# Substitutions in a minibinder against a YdhG-like protein

Our target is a YdhG-like domain-containing protein from Lactobacillaceae.

Target sequence: MSPIPGYIAQAPAAQQAQLTAMYHLLQAALPDATEKMSYGMPAFYQDKPVAYFGATKHHLGFYPTSSPIVQFRTDLAAYPTSKGAVQFAYDQPLPEDLITAMVQFRLKEIQNNQ

Starting minibinder sequence: SAEEARERYRQAQLRALRRLRRKTRRAKRRGNPQAALVLRKIDKLTKKLIREPAFAEAETEADIVIDYMQDLVD

The two are predicted to dock like this:
Amino acid sequence: MSPIPGYIAQAPAAQQAQLTAMYHLLQAALPDATEKMSYGMPAFYQDKPVAYFGATKHHLGFYPTSSPIVQFRTDLAAYPTSKGAVQFAYDQPLPEDLITAMVQFRLKEIQNNQ
Amino acid sequence: SAEEARERYRQAQLRALRRLRRKTRRAKRRGNPQAALVLRKIDKLTKKLIREPAFAEAETEADIVIDYMQDLVD
């Protein structure tokens, strides 16, 4: 049983819709990944970490690992980013196609390193 | 060499964790409710980076966890 629904249920109500949207998006993009908590964050694993996300006070944090951030740098221009993190404002819809593309890129990277 | 680059990268991560630890201790003194938990995660990740030399990867979990912990204490 995935621990991620429990994480979302514990979050402030104002954040739950966007957390749920991210969760369902990642489930759809990564149907074979193991869902777990890692360092207090929801995480999706398929042999290696594929992606994490977590609520902070000010934004939803998305952590797709560094190489998708480099690969999709142009598409991420509208979002605050760091080496390993993308910030999504709670009052904006998630860029679903971009997030899907980033995690599928990471999954292919993991599979090619096998 | 790839091994030398990985070791330099691992050392950079350890330096970032030491800086984050100091910042988190200040946040704890100011009453940030996440700070105690974040300190425990910093110490766990630091121990892993010290004890498992082969753990360091270019796309590493350490950078991700550092970014998340920074967000929690900002």

Every structure and binding outcome we discuss is a computational prediction, not a measurement.

## L45F

The model suggests that L45F, in the binder's second helix, leaves affinity about where it was. Leucine rests against target Tyr39, and phenylalanine does the same. Some contacts come and go elsewhere, but the larger ring seems to offer no net advantage. The starting sequence remains our working design, the one each mutant has to beat.

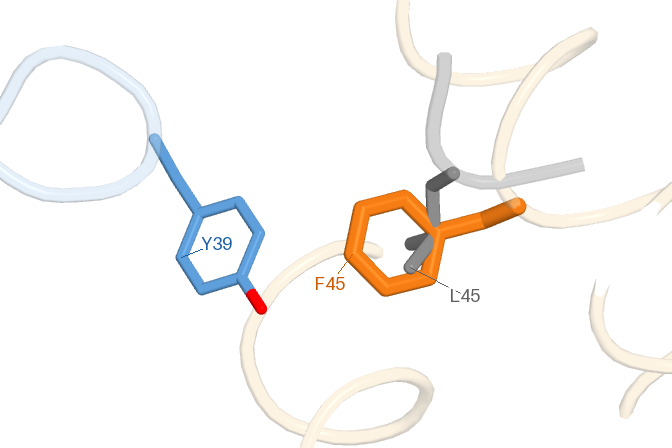
L45F beside target Tyr39, with the old side chain gray, the new one orange and target residues blue. Dashes in these pictures mark polar contacts in a single prediction; the text follows the consensus of the predictions, so the two can differ.

## E61T

Against the working design, E61T likely ties on binding. In the binder's third helix, Glu61 hydrogen-bonds to target Ser38, Tyr45 and Tyr52 and lies against Tyr39 and Tyr52. Threonine keeps only the hydrogen bond to Tyr52. Perhaps glutamate's other bonds merely repay the cost of taking its charge out of water. We keep Glu61.

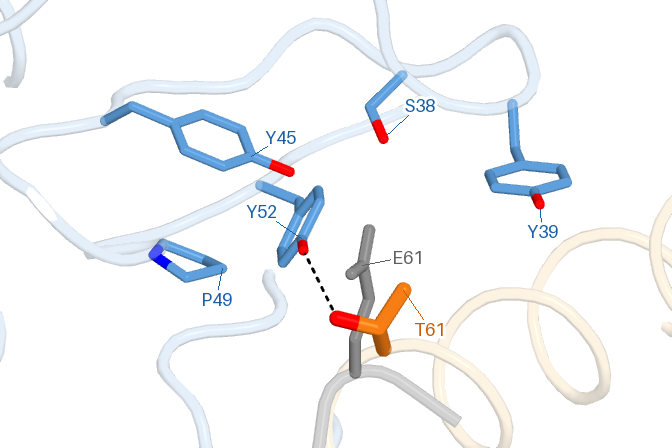
E61T with target Ser38, Tyr39, Tyr45, Pro49 and Tyr52.

## K44Y

K44Y, in the second helix, is predicted to leave binding essentially unchanged. Lysine leans on target Tyr39, whereas tyrosine finds no lasting partner. The binder shifts, and its Glu61 trades its earlier hydrogen bonds for one to Tyr39. A new salt bridge from binder Glu57 to target Arg106 may help compensate. Lys44 stays.

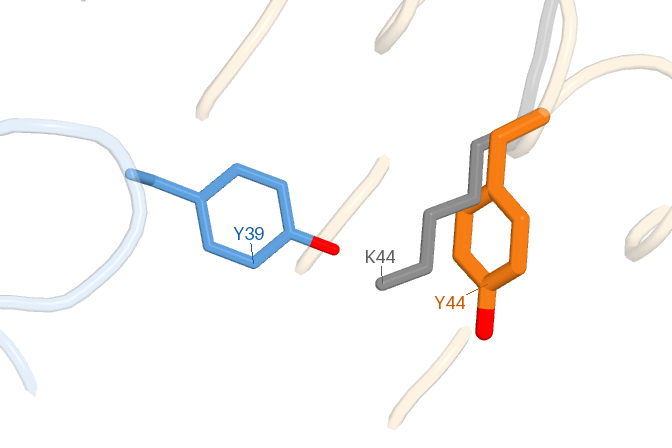
K44Y near target Tyr39, with the old binder laid onto the new pose.

## D63Q

Mutant D63Q, assessed against the target, shows no real change in computed affinity. Aspartate and glutamine both just graze target Lys83 from the third helix. Opposite charges can attract, but this pair appears to contribute little, and we leave Asp63 in place.

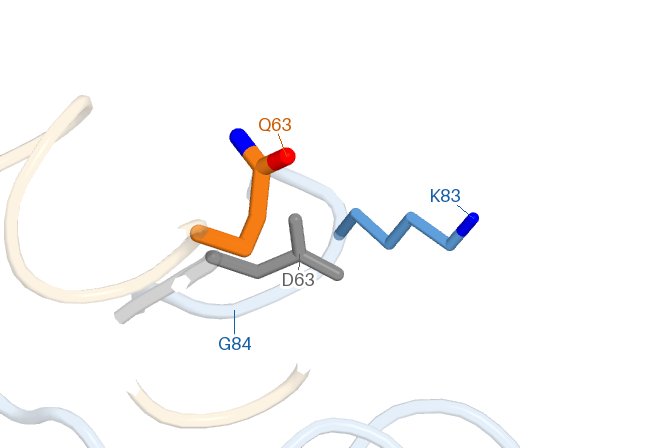
D63Q with target Lys83 and Gly84.

## E59G

Per the model, E59G probably enhances recognition of the target. In this binder loop, glutamate only brushes target Ser66, and glycine brushes Thr65 and Ser66. Nearby, binder Ile64 gains contact with target Met41. Glycine's flexible backbone may let the loop and the following helix settle more comfortably. This mutant becomes the working design.

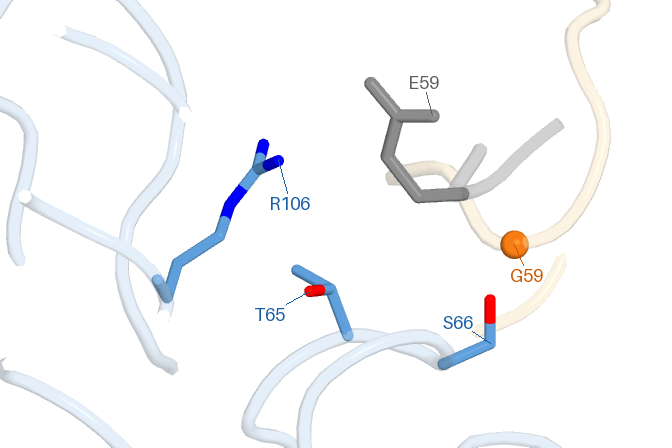
E59G with target Thr65, Ser66 and Arg106.

## Y68F

The model suggests that Y68F keeps affinity much as before. With or without its hydroxyl, this third-helix ring lies against target Met41, Gly54, Thr56 and Tyr63. We can infer that the ring does most of the work in this setting. We retain tyrosine.

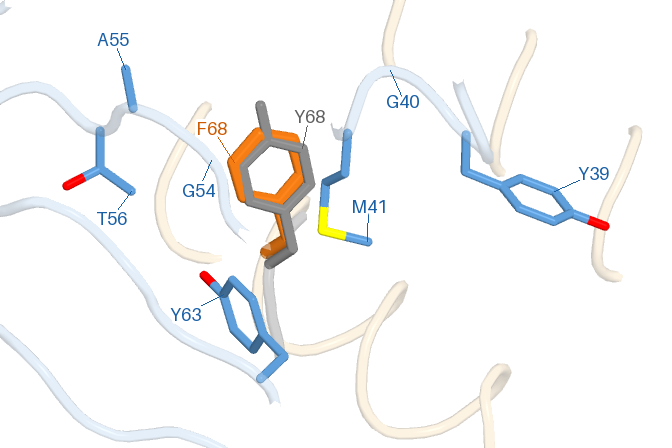
Y68F among target residues including Met41, Gly54, Thr56 and Tyr63.

## G59W

Set against the working design, G59W likely loses on binding. Glycine's light touch on target Thr65 and Ser66 disappears, and tryptophan makes no stable contact of its own. Binder Thr60 reaches Thr65, but binder Ile64 loses target Met41. The bulky ring may disturb the loop for little return, so Gly59 stays.

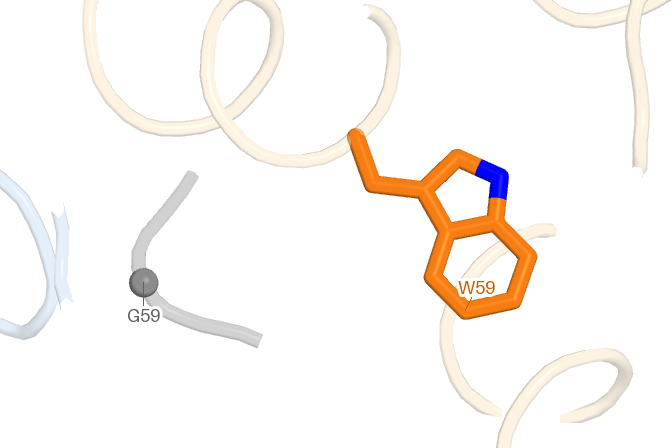
G59W, with the old binder laid onto the new pose and no target residue near enough to draw.

## E61P

E61P weakens predicted binding to the target. Glutamate's hydrogen bonds to target Ser38, Tyr45 and Tyr52 vanish, and proline scarcely reaches Tyr52. Its side chain cannot hydrogen-bond and its ring constrains the backbone, either of which could explain the loss. We set it aside.

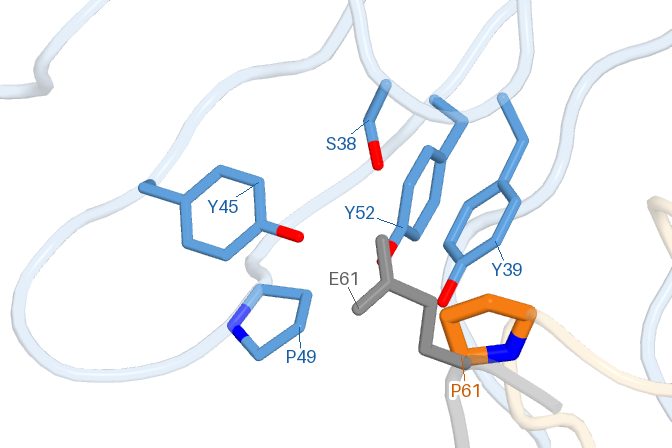
E61P with target Ser38, Tyr39, Tyr45, Pro49 and Tyr52.

## E61W and I64F

The mutant combining E61W and I64F shows a large loss in computed affinity. Beforehand, binder Glu61 supplies hydrogen bonds while Ile64 nestles among target Met41, Tyr52, Tyr63 and Thr65. Afterward, the model cannot place the binder reliably, so we have no trustworthy new contacts. Crowding by the larger rings is plausible, but we cannot blame either substitution alone. Neither is kept.

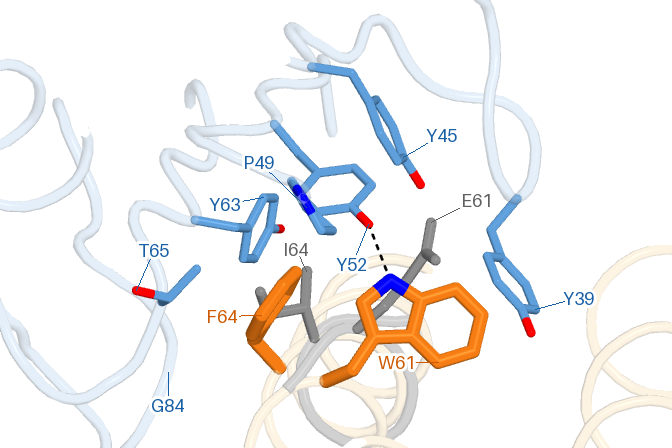
E61W and I64F with target residues including Tyr39, Tyr52, Tyr63 and Thr65.

## K41L and E61T

Per the model, K41L and E61T together probably improve recognition. In the second helix, leucine takes over lysine's contact with target Tyr39, offering the ring an uncharged, hydrophobic partner. Binder Thr61 gives up glutamate's bonds to target Ser38 and Tyr45, keeps the one to Tyr52, and touches both Tyr39 and Tyr52. Binder Ile64 loses target Met41.

E61T alone ties in the starting sequence, which hints at leucine, but this comparison supports only the pair. Both enter the working design.

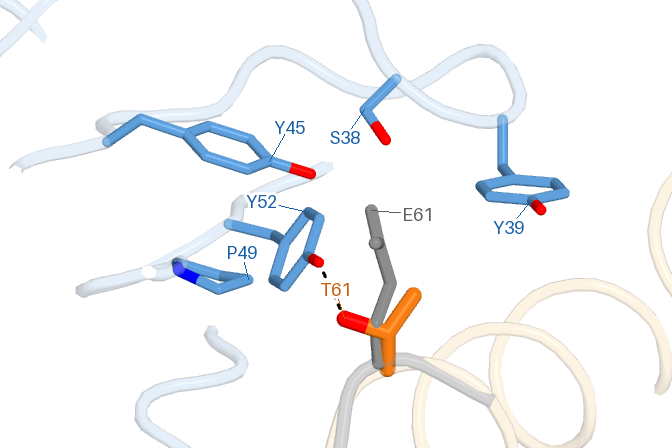
E61T, one substitution of the pair, with target Ser38, Tyr39, Tyr45, Pro49 and Tyr52.

## V65A

The model suggests that V65A leaves affinity higher than before. Alanine preserves valine's contact with target Tyr39, while its neighbors gain partners. Binder Ile64 regains target Met41, and binder Tyr68 reaches target Gly40 and hydrogen-bonds to Tyr7, although binder Asp67 loses its bond to target Ser82. A smaller, helix-friendly residue may let the third helix sit closer. We carry Ala65 forward.

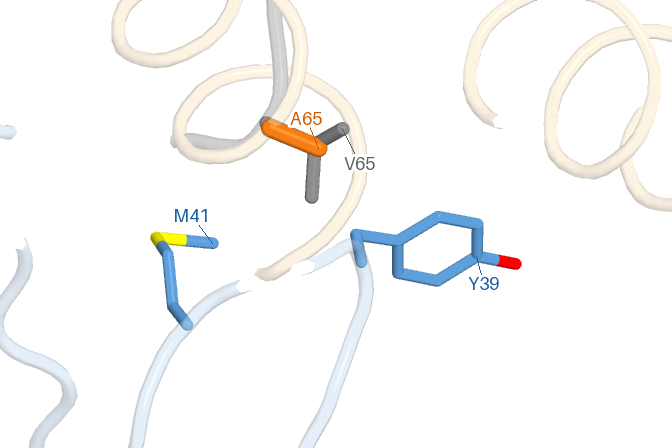
V65A with target Tyr39 and Met41.

## L41K

Against the working design, L41K likely loses on binding by a wide margin. Leucine touches target Tyr39 and Gly40, while the restored lysine touches only Tyr39. Binder Lys44 also loses Tyr39, binder Tyr68 loses Gly40, and a backbone hydrogen bond between binder Gly59 and target Ser66 breaks. This reversal isolates position 41, so we can now say that leucine itself matters, probably through hydrophobic packing. Leu41 stays.

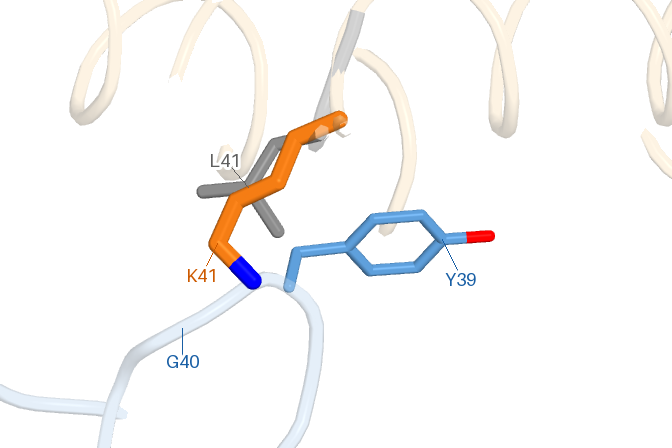
L41K with target Tyr39 and Gly40.

## D71G

D71G is expected to strengthen binding. Late in the third helix, aspartate rests on target Thr56 and hydrogen-bonds to His59, whereas glycine hardly meets Thr56. Elsewhere, binder Ile64 gains target Gly84. The local contacts don't explain the improvement, though holding a charge here may cost more than its hydrogen bond returns. Gly71 joins the working design.

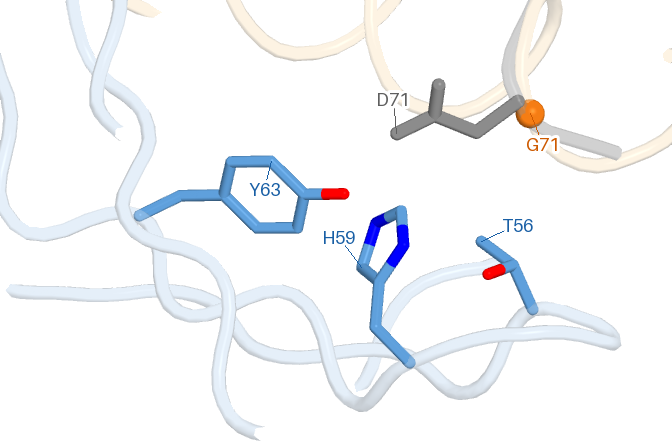
D71G with target Thr56, His59 and Tyr63.

## G59Q

For mutant G59Q, the computed result is no appreciable change in affinity. Glycine's backbone bond to target Ser66 gives way to glutamine's contacts with target Lys48 and Pro49 and a hydrogen bond to Arg106. Binder Thr60 now bonds to the Ser66 backbone instead. The loop seems to have another, comparably good arrangement, so glycine is not essential, but we keep it.

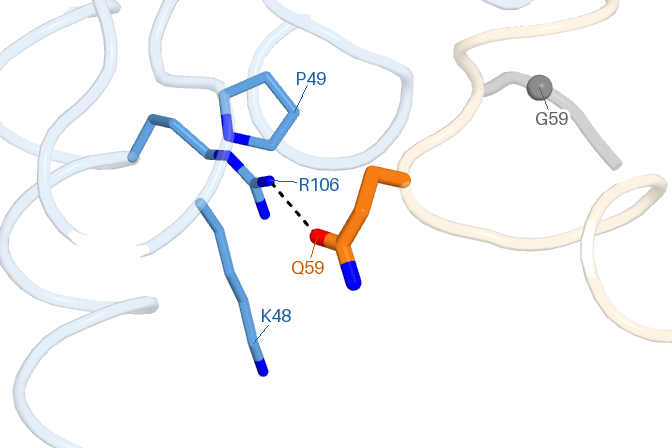
G59Q with target Lys48, Pro49 and Arg106, the old binder laid onto the new pose.

## L45M and D63T

Per the model, L45M with D63T probably impairs recognition severely. Methionine maintains leucine's contact with target Tyr39, but threonine loses the contact aspartate now makes with target Lys83. Binder Gly59 also loses its bond to target Ser66, and binder Tyr68 leaves target Gly40. Methionine's flexibility or threonine's poorer fit in a helix could contribute, and we cannot separate them. We take neither.

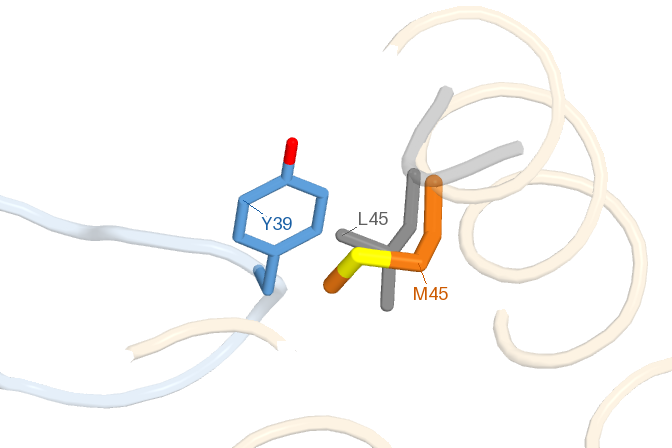
L45M, one substitution of the pair, beside target Tyr39.

## F55Q

The model suggests that F55Q leaves affinity far lower than before. Phenylalanine reaches from a binder loop to target Tyr39, while glutamine holds on to nothing. Binder Gly59, Thr61 and Ile64 also lose contacts with target Ser66, Tyr52 and Gly84, respectively. The aromatic ring may both cover Tyr39 and brace the loop. Phe55 stays.

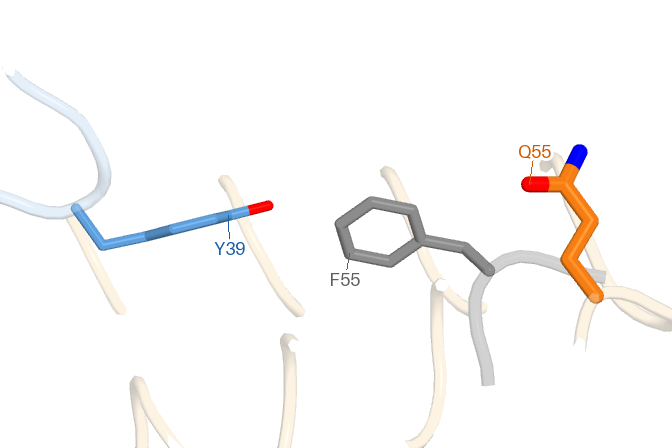
F55Q beside target Tyr39.

## K44Y in the current background

Against the present working design, K44Y likely loses heavily on binding. Tyrosine touches target Tyr39, as lysine does, but binder Thr61 lets go of target Tyr52 and binder Gly59 loses its bond to target Ser66. Remember that this same substitution ties in the starting sequence, where the binder shifts. The present interface may have more to lose by accommodating a ring. We keep Lys44.

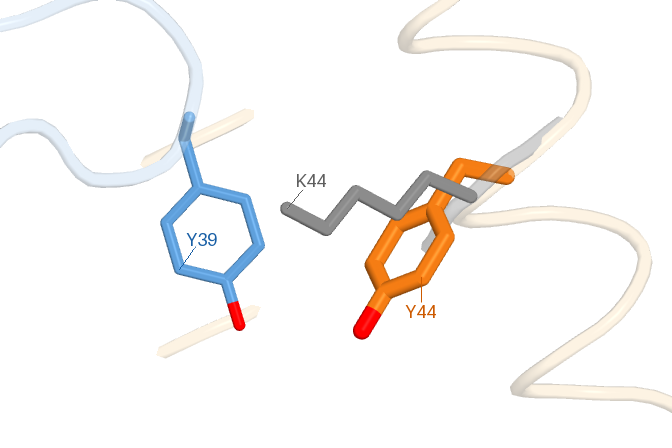
K44Y beside target Tyr39.

## L41E

L41E greatly weakens modelled binding. Glutamate still meets target Tyr39, as leucine does, but binder Lys44, Ile64 and Tyr68 lose target Tyr39, Met41 and Gly40, respectively. Both a positive and a negative residue now fare much worse than leucine, suggesting that this position wants a nonpolar side chain. Leu41 remains.

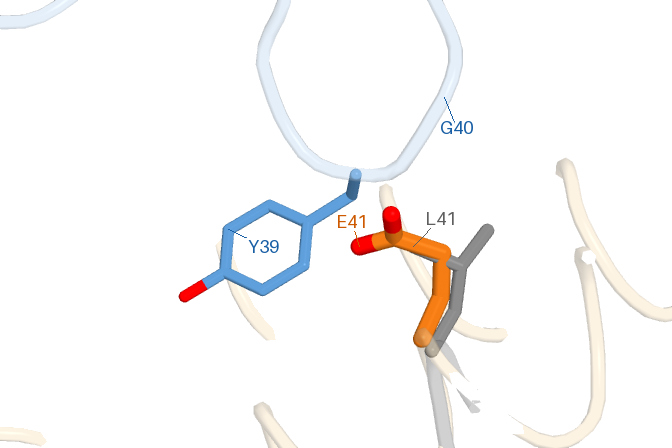
L41E with target Tyr39 and Gly40.

## K48E

Mutant K48E, assessed against the target, shows a large loss in predicted affinity. Lysine only skims target Tyr39 from the second helix, while glutamate hydrogen-bonds to it. Binder Tyr68, however, loses target Gly40. These small changes don't account for so large a drop, though the charge reversal may play a part. We keep Lys48.

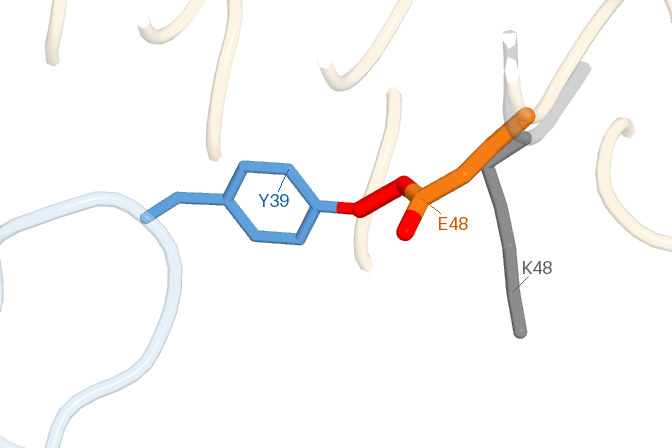
K48E beside target Tyr39.

## What this target wants from a binder

The best design in the series carries K41L, E59G, E61T, V65A and D71G. It is predicted to bind far better than the start, and its interface is modelled with confidence.

Final sequence: SAEEARERYRQAQLRALRRLRRKTRRAKRRGNPQAALVLRLIDKLTKKLIREPAFAEAGTTADIAIDYMQGLVD

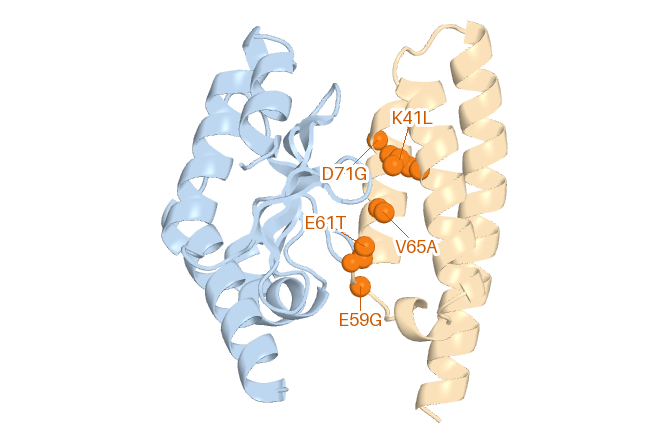
The whole final complex, target pale blue and binder pale orange, with side chains that differ from the start as orange spheres.

The predictions favor surrounding target Tyr39 with largely nonpolar surface, supplied by binder Leu41, Lys44, Leu45, Phe55, Thr61 and Ala65. The clearest preferences are hydrophobic leucine at 41, aromatic phenylalanine at 55 and small alanine at 65.

Along the third helix, they favor a hydrogen-bonding side chain at binder position 61 for target Tyr52, and compact threonine is enough. Binder Ile64 fills the space among target Met41, Tyr52, Tyr63, Thr65 and Gly84, though it is never varied alone. An aromatic ring at binder position 68 covers target Met41, Gly54, Thr56 and Tyr63. Glycine is preferred to the original acidic residues at binder positions 59 and 71, with glutamine an alternative at 59.

Finally, the predictions argue against giving the binder a charge at 41, glutamate at 48, glutamine at 55, tryptophan at 59 or proline at 61. They also disfavor E61W paired with I64F, L45M paired with D63T and, in the final background, tyrosine at 44.